A tryptophan sits on a helix of the Holliday junction resolvase RuvC, near a lysine, a glutamate and a second tryptophan. This patch is the target site for a nanobody. Every structure here is computed, and every verdict on binding comes from those models, not from measurement.

Target: MISIGIDVGKSGGIAVIDSITNKSTPITTAKCPDTVKDMSKLIEWAKWDCRKTLCVIEKVHSMPKQGVKSMFTFGKNYGQWLGILTAFEVPYIEVMPKKWMQYYGAMPKDKKERKTHLKHLAQSLYPSIDVTLYTADAILMAHYCRHELNV

Starting nanobody: EVQLQASGGGLVQAGGSLRLSCAASGSNISIKIPAWYRQSPGKERELVAKSNDLITYYADSVKGRFTISNDAAKNTVDLQMNSLKPEDTAVYYCNALFRITRGTDETDEDVWGQGTQVTVSS

Predicted complex (target, then binder):
Amino acid sequence: MISIGIDVGKSGGIAVIDSITNKSTPITTAKCPDTVKDMSKLIEWAKWDCRKTLCVIEKVHSMPKQGVKSMFTFGKNYGQWLGILTAFEVPYIEVMPKKWMQYYGAMPKDKKERKTHLKHLAQSLYPSIDVTLYTADAILMAHYCRHELNV
Amino acid sequence: EVQLQASGGGLVQAGGSLRLSCAASGSNISIKIPAWYRQSPGKERELVAKSNDLITYYADSVKGRFTISNDAAKNTVDLQMNSLKPEDTAVYYCNALFRITRGTDETDEDVWGQGTQVTVSS
Repeated sequence: MISIGIDVGKSGGIAVIDSITNKSTPITTAKCPDTVKDMSKLIEWAKWDCRKTLCVIEKVHSMPKQGVKSMFTFGKNYGQWLGILTAFEVPYIEVMPKKWMQYYGAMPKDKKERKTHLKHLAQSLYPSIDVTLYTADAILMAHYCRHELNV
Repeated sequence: EVQLQASGGGLVQAGGSLRLSCAASGSNISIKIPAWYRQSPGKERELVAKSNDLITYYADSVKGRFTISNDAAKNTVDLQMNSLKPEDTAVYYCNALFRITRGTDETDEDVWGQGTQVTVSS
């Protein structure tokens, strides 16, 4: 089965966990590509018709303090991912950040400390890859998908 | 109809190299997503390598030693295996997603080759 985690935005990324067996969890990660064409190539690469696939994508909504161009940029990227997932018939679940983070326990209150904590957590779960701030949240969403949703 | 024929397997000493190749038969085809799998005795099949023009996966046990490639001119899916170890002993299977053109129509087909035995002696 294939478990996909998507962290929305140009500073976000994607993680793909290919669970061929319960003991083997191949993982591949990338930061969000610059073009929608390349975003679609990542989903095409991840999907396999003969295997169960599920994607967790972080739910994005406007925030009172967020600028108009920033909200548009996030909304555009969000819509691009949803359109691609729909076109490839990849089932997905939109998850609020609080929901998938709760799976990993208590979080630092400070945003910068929380980002560092999440990166270290993703790195400890997947020691064989180089975890970056672009990919950490996607990895944790894919892992959450694999262990809580795509069982 | 697209078929994949694997070759290049055999017996090799530890530290040696082999190049596996899968030749695609058919006209007006192109390789989109080449992959290699292997199955050792008593173990489940594992993904060894899978690529496209953006991203390549290698199993941790083969990183730095194996290279997946494809040759569009020959329509082959290749696996270069260097620094071979006894634990690399397995039946190797090639797989690819192909784009097939028939007139103005294009389709994608997922095709598997027959296995080829690789044996690495110590």

Residues are numbered sequentially along each chain, not by an antibody scheme.

## Round 1: D53M

Problem: The binder's CDR2 residue Asp53 forms a salt bridge with target Lys41. True or false: with D53M, predicted binding falls below that of the starting design.

Solution: True, it is predicted to bind less well. No reliable pose emerges, perhaps because methionine cannot pair with the lysine's charge.

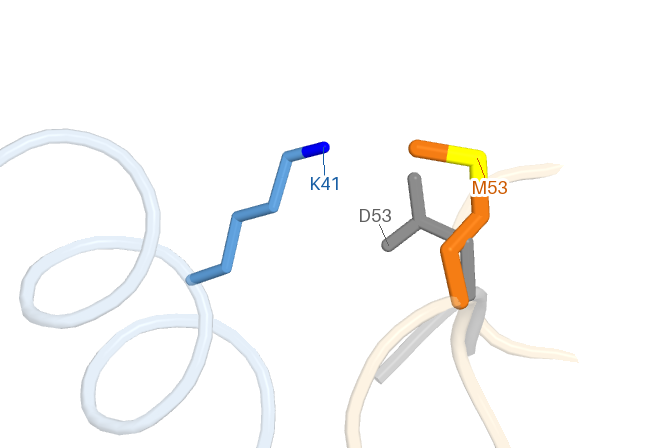
D53M beside target Lys41, with the old side chain gray, the new one orange and target residues blue. Here and below, any dashes link polar atoms that lie close in one sampled model; a bond that most other predictions lack is treated as absent in the text.

## Round 2: D53E+Y57F

Problem: Asp53 pairs with target Lys41, while CDR2's Tyr57 rests against target Pro26 and Trp45. Does D53E+Y57F enhance predicted binding?

Solution: No, it is essentially unaltered. The salt bridge and aromatic contact with Trp45 survive, which may suffice, although Glu53 nears the like-charged target Asp38 and contacts with target Pro26 and Thr21 disappear. Neither replacement is kept.

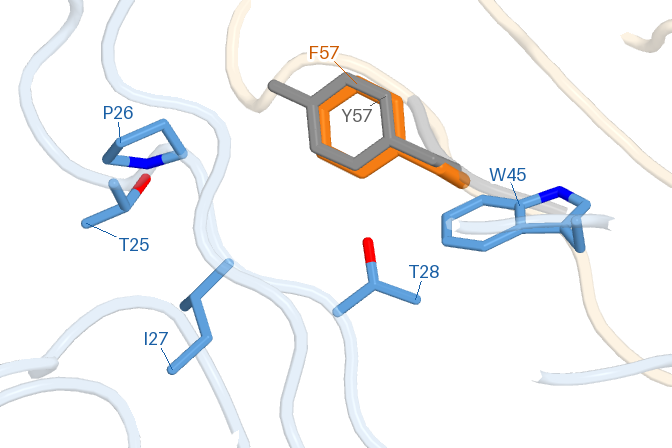
Y57F with target Pro26, Thr28 and Trp45.

## Round 3: N52D

Problem: CDR2's Asn52 hydrogen-bonds to the backbone of target Lys41 and touches Trp45. Is N52D expected to keep, gain or lose binding?

Solution: Likely to lose it heavily, with no dependable pose. Aspartate cannot donate a hydrogen bond, and its charge is probably unwelcome against the helix backbone.

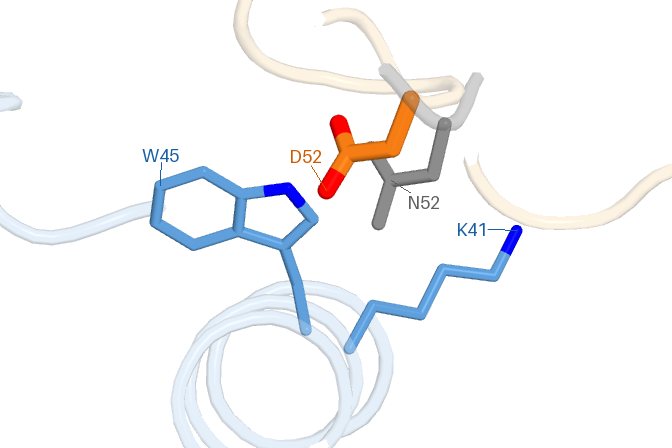
N52D with target Lys41 and Trp45.

## Round 4: K50R+L54E

Problem: In CDR2, Lys50 lies against target Trp45 and bonds to its backbone, near target Arg51. Binder Leu54 touches target Asp38, Lys41 and Leu42. Does K50R+L54E make a weaker predicted binder?

Solution: Yes, far weaker, and its placement is uncertain. Arginine may crowd the site, or glutamate may repel Asp38; the two effects cannot be separated.

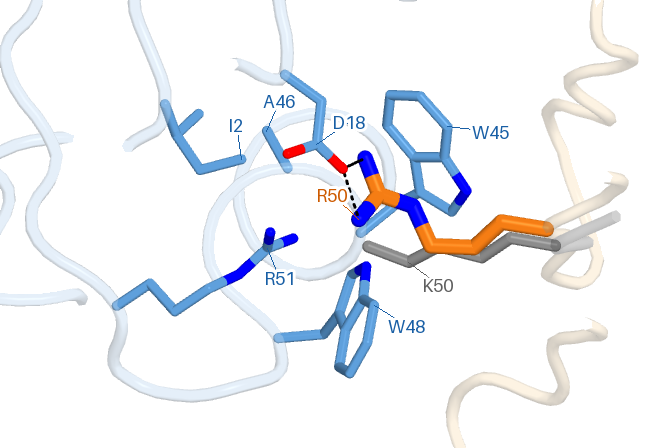
K50R with target Trp45, Trp48 and Arg51.

## Round 5: N52V+Y57M

Problem: Binder Asn52 and Tyr57 both touch target Trp45. True or false: with N52V+Y57M, the nanobody is predicted to bind less well than the best design so far.

Solution: False; it is predicted to bind about as well, but in a different pose. Val52 meets target Tyr104, Leu121 and Leu125, and Met57 meets target His117, His120 and Leu121. This does not show that the original site tolerates the pair, which is dropped.

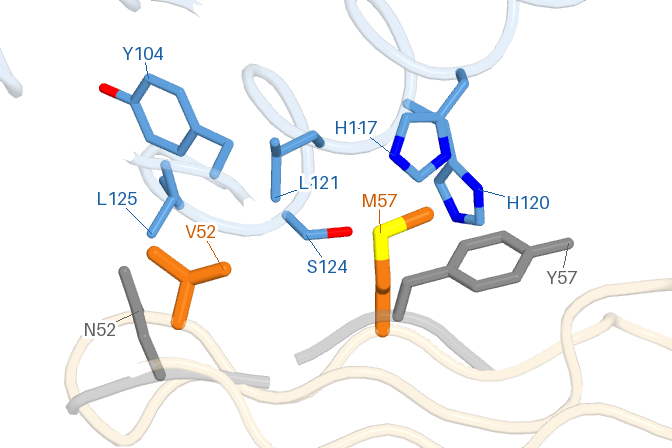
N52V+Y57M near target Tyr104, His117 and Leu121, with the old binder laid onto the new pose.

## Round 6: S51T+D110M

Problem: CDR2's Ser51 grazes target Trp45, and CDR3's Asp110 grazes target Trp48. Is modelled binding enhanced by S51T+D110M?

Solution: No, essentially unaltered, and neither is kept. Thr51 stays marginal, while Met110 settles against Trp48. That gain may be offset by lost contacts with target Lys41 and Thr21.

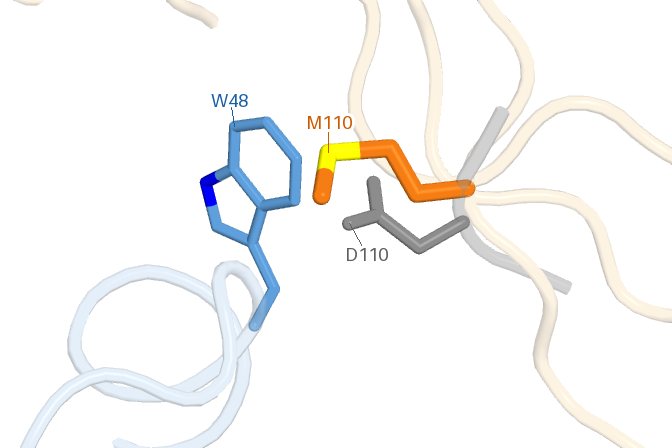
D110M with target Trp48.

## Round 7: D108A

Problem: CDR3's Asp108 sits near another negative charge, target Glu44. Would you expect D108A to keep, gain or lose binding?

Solution: Likely to lose binding. Ala108 only brushes target Asp49. Removing an apparent repulsion sounds helpful, and the contacts do not explain the loss.

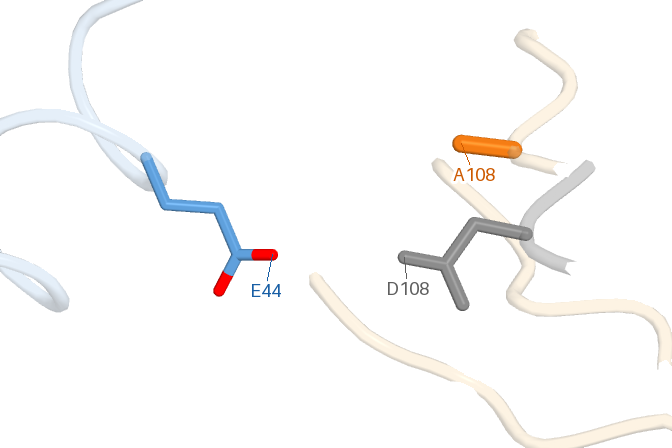
D108A with target Glu44.

## Round 8: D110N

Problem: Binder Asp110 hardly reaches target Trp48. Does D110N make a weaker predicted binder?

Solution: No, a stronger one, and it becomes the best design so far. Asn110 lies against Trp48 and hydrogen-bonds to its backbone, probably because the neutral amide supplies a donor that aspartate lacks.

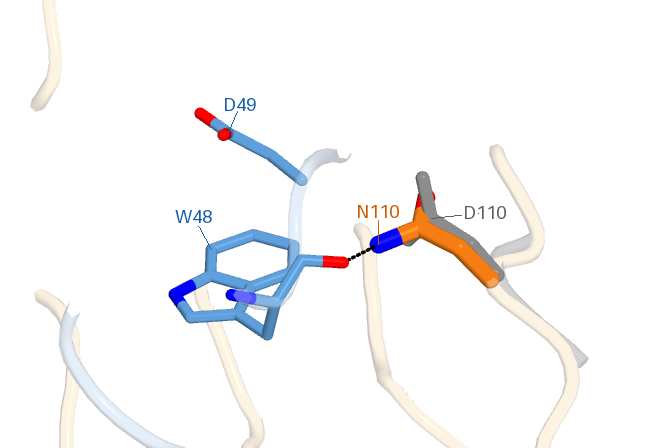
D110N with target Trp48 and Asp49.

## Round 9: I33V+P34Q

Problem: In CDR1, Ile33 touches target Glu44, Trp45 and Trp48, while Pro34 makes no consistent contact. True or false: I33V+P34Q lowers predicted binding.

Solution: False; it improves, and both replacements carry forward. Val33 keeps the same partners, Gln34 stays out of steady contact, and binder Lys32 trades its salt bridge with target Glu44 for packing. The loop may sit more comfortably, but neither replacement alone can take the credit.

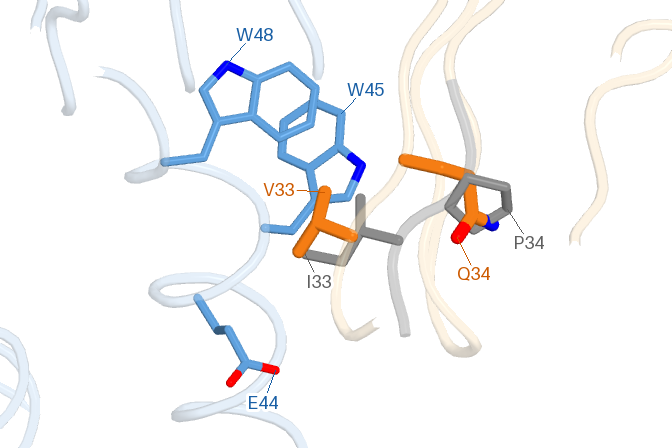
I33V+P34Q with target Glu44, Trp45 and Trp48.

## Round 10: I55D

Problem: CDR2's Ile55 nestles among target Thr28, Leu42 and Trp45. Is predicted binding enhanced by I55D?

Solution: No, greatly diminished, with no convincing pose. This largely nonpolar patch probably cannot repay the cost of stripping water from a carboxylate.

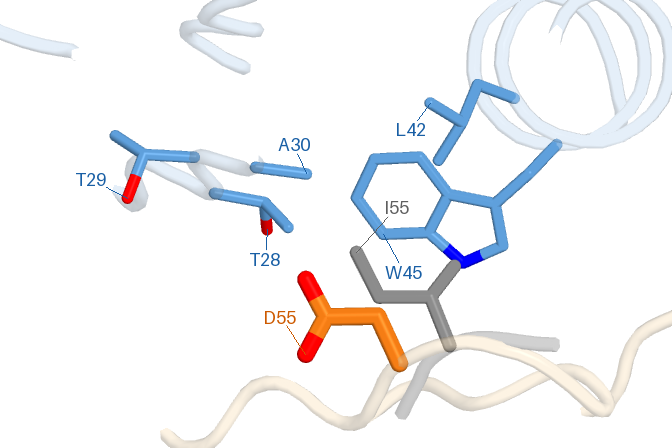
I55D with target Thr28, Leu42 and Trp45.

## Round 11: L54K

Problem: Binder Leu54 lies along target Asp38, Lys41 and Leu42. Is L54K expected to keep, gain or lose binding?

Solution: Likely to lose much of it, and no reliable pose remains. Lysine might pair with Asp38, but lost hydrophobic packing and repulsion from Lys41 plausibly outweigh that.

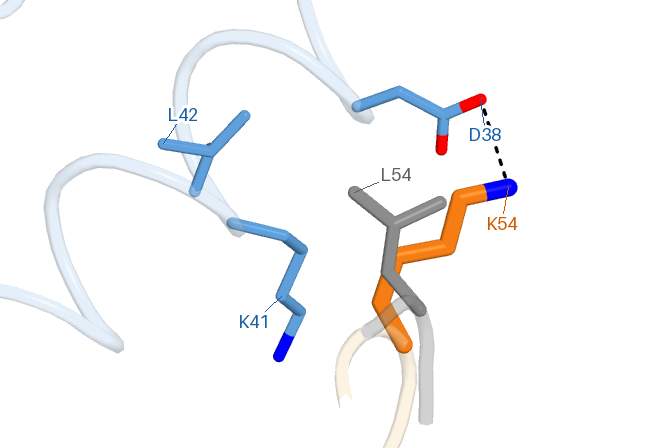
L54K with target Asp38, Lys41 and Leu42.

## Round 12: S51M+L97D

Problem: Binder Ser51 skims target Trp45, and CDR3's Leu97 leans on target Glu44. Does S51M+L97D make a weaker predicted binder?

Solution: Yes, far weaker. Met51 remains peripheral, and Asp97 touches target Trp48 instead of Glu44. A new negative charge near that glutamate is a plausible cause, though methionine may contribute.

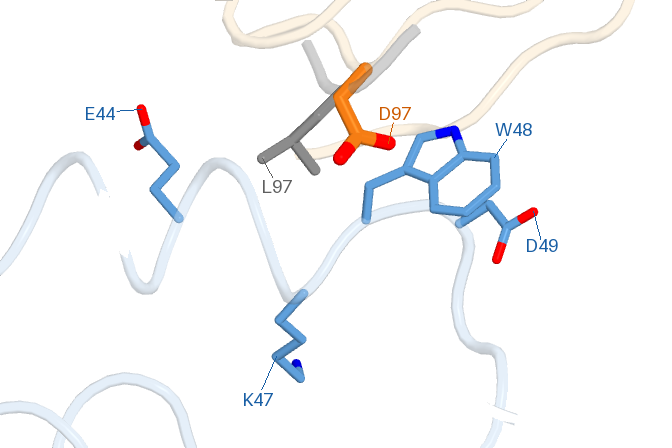
L97D with target Glu44, Trp48 and Asp49.

## Round 13: N52R

Problem: Binder Asn52 fits against target Trp45 and the Lys41 backbone. True or false: with N52R, the nanobody is expected to bind less well.

Solution: True, far less well, and the model cannot place it reliably. Arginine can donate hydrogen bonds but is probably too long for this space.

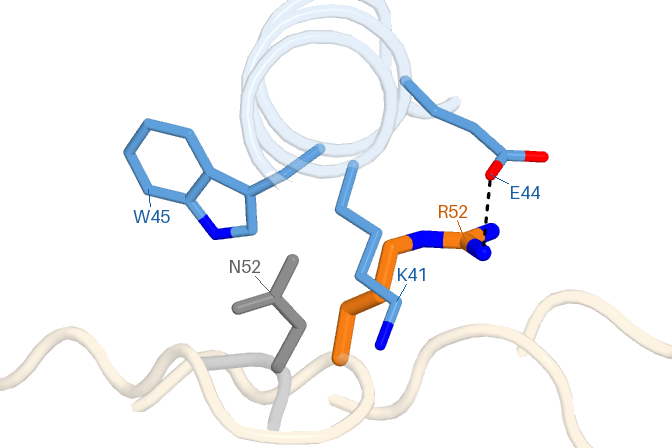
N52R with target Lys41, Glu44 and Trp45.

## Round 14: N52W+Y57R

Problem: Binder Asn52 and Tyr57 share target Trp45 as a partner. Is computed binding enhanced by N52W+Y57R?

Solution: No, sharply diminished, without a trustworthy pose. Bulk at position 52, loss of the ring at 57, or both could be responsible.

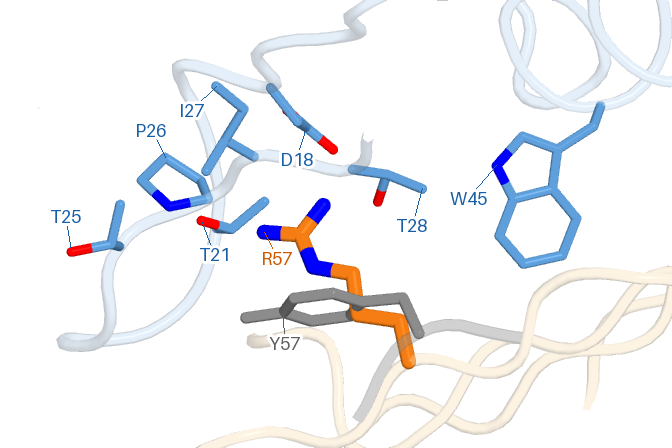
Y57R with target Pro26, Thr28 and Trp45.

## Round 15: T56S+E109K

Problem: Neither CDR2's Thr56 nor CDR3's Glu109 consistently touches the target. Should we expect T56S+E109K to keep, gain or lose binding?

Solution: Likely to gain binding, and both join the best design so far. Ser56 just brushes target Thr28 and Lys109 has no steady partner, so contacts leave the gain unexplained.

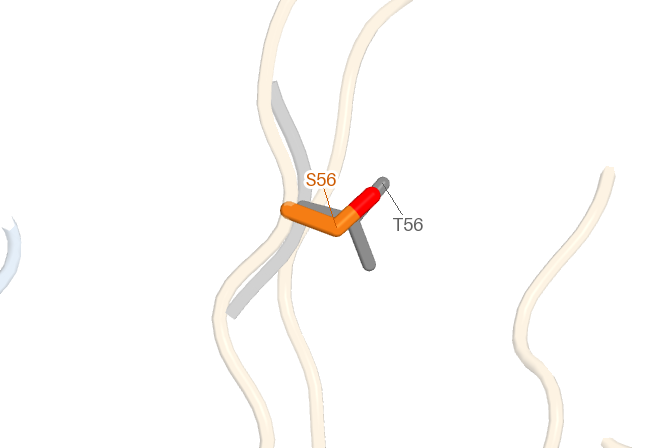
T56S, with no target residue close enough to draw.

## Round 16: Y57R

Problem: Binder Tyr57 rests on target Pro26 and Trp45. Does Y57R alone make a weaker predicted binder?

Solution: Yes, far weaker. Yet Arg57 hydrogen-bonds to target Thr28 and the backbones of Thr25 and Ile27, and still touches Trp45. These added bonds apparently cannot replace an uncharged ring's packing.

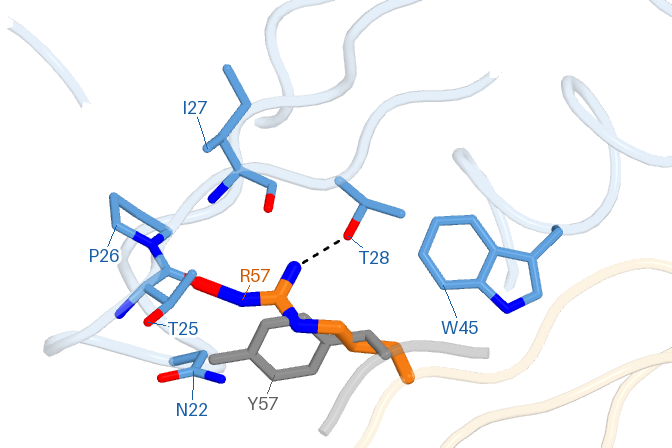
Y57R with target Thr25, Ile27, Thr28 and Trp45.

## Round 17: D53N+S56D

Problem: Binder Asp53 pairs with target Lys41, and Ser56 grazes target Thr28. True or false: with D53N+S56D, predicted binding falls short of the best design so far.

Solution: True, it is predicted to bind less well. Asn53 scarcely reaches Lys41, and Asp56 still only grazes Thr28. The lost salt bridge is a likely cause, consistent with D53M, though S56D may share the blame.

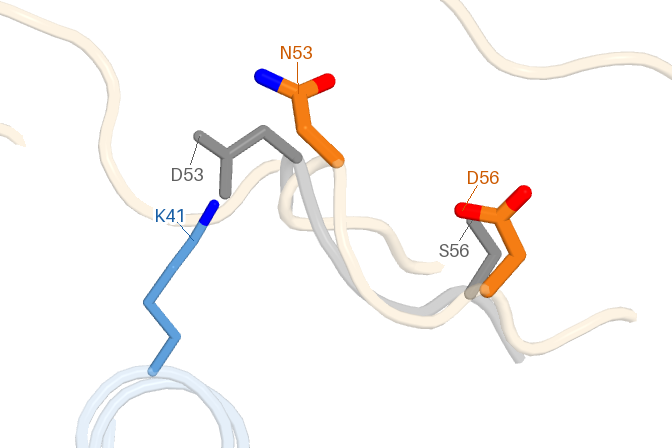
D53N+S56D with target Lys41.

## The final design

The best design overall carries I33V+P34Q+T56S+E109K+D110N. It has a confidently modelled interface and is predicted to bind far better than the start.

Final nanobody: EVQLQASGGGLVQAGGSLRLSCAASGSNISIKVQAWYRQSPGKERELVAKSNDLISYYADSVKGRFTISNDAAKNTVDLQMNSLKPEDTAVYYCNALFRITRGTDETDKNVWGQGTQVTVSS

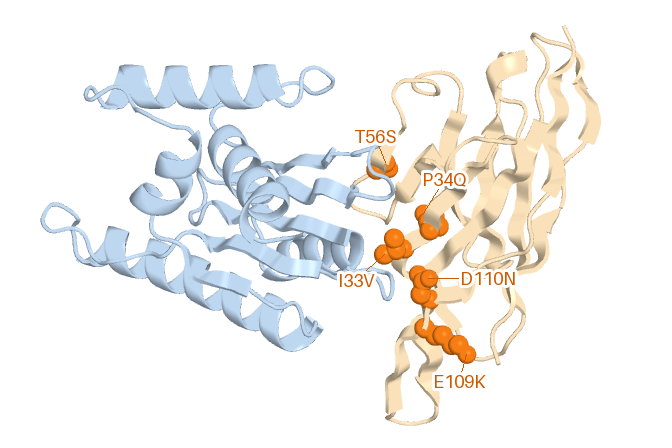
The final complex, with the target pale blue, the binder pale orange and changed side chains as orange spheres.

The predictions favor a binder that covers target Trp45 and its neighbors with CDR2: hydrophobic side chains at 54 and 55, an aromatic ring at 57, and a compact, neutral hydrogen-bonding residue at 52. Binder Lys50 bonds to the Trp45 backbone, and an acid is preferred at 53, facing target Lys41. Around target Trp48, they favor nonpolar packing from binder positions 33 and 97 and an amide at 110 that reaches the backbone.

They argue against charge at binder positions 52, 54 and 55, arginine at 57 and alanine at 108. Less certainly, because these come paired with other replacements, they also disfavor tryptophan at 52 and aspartate at 97.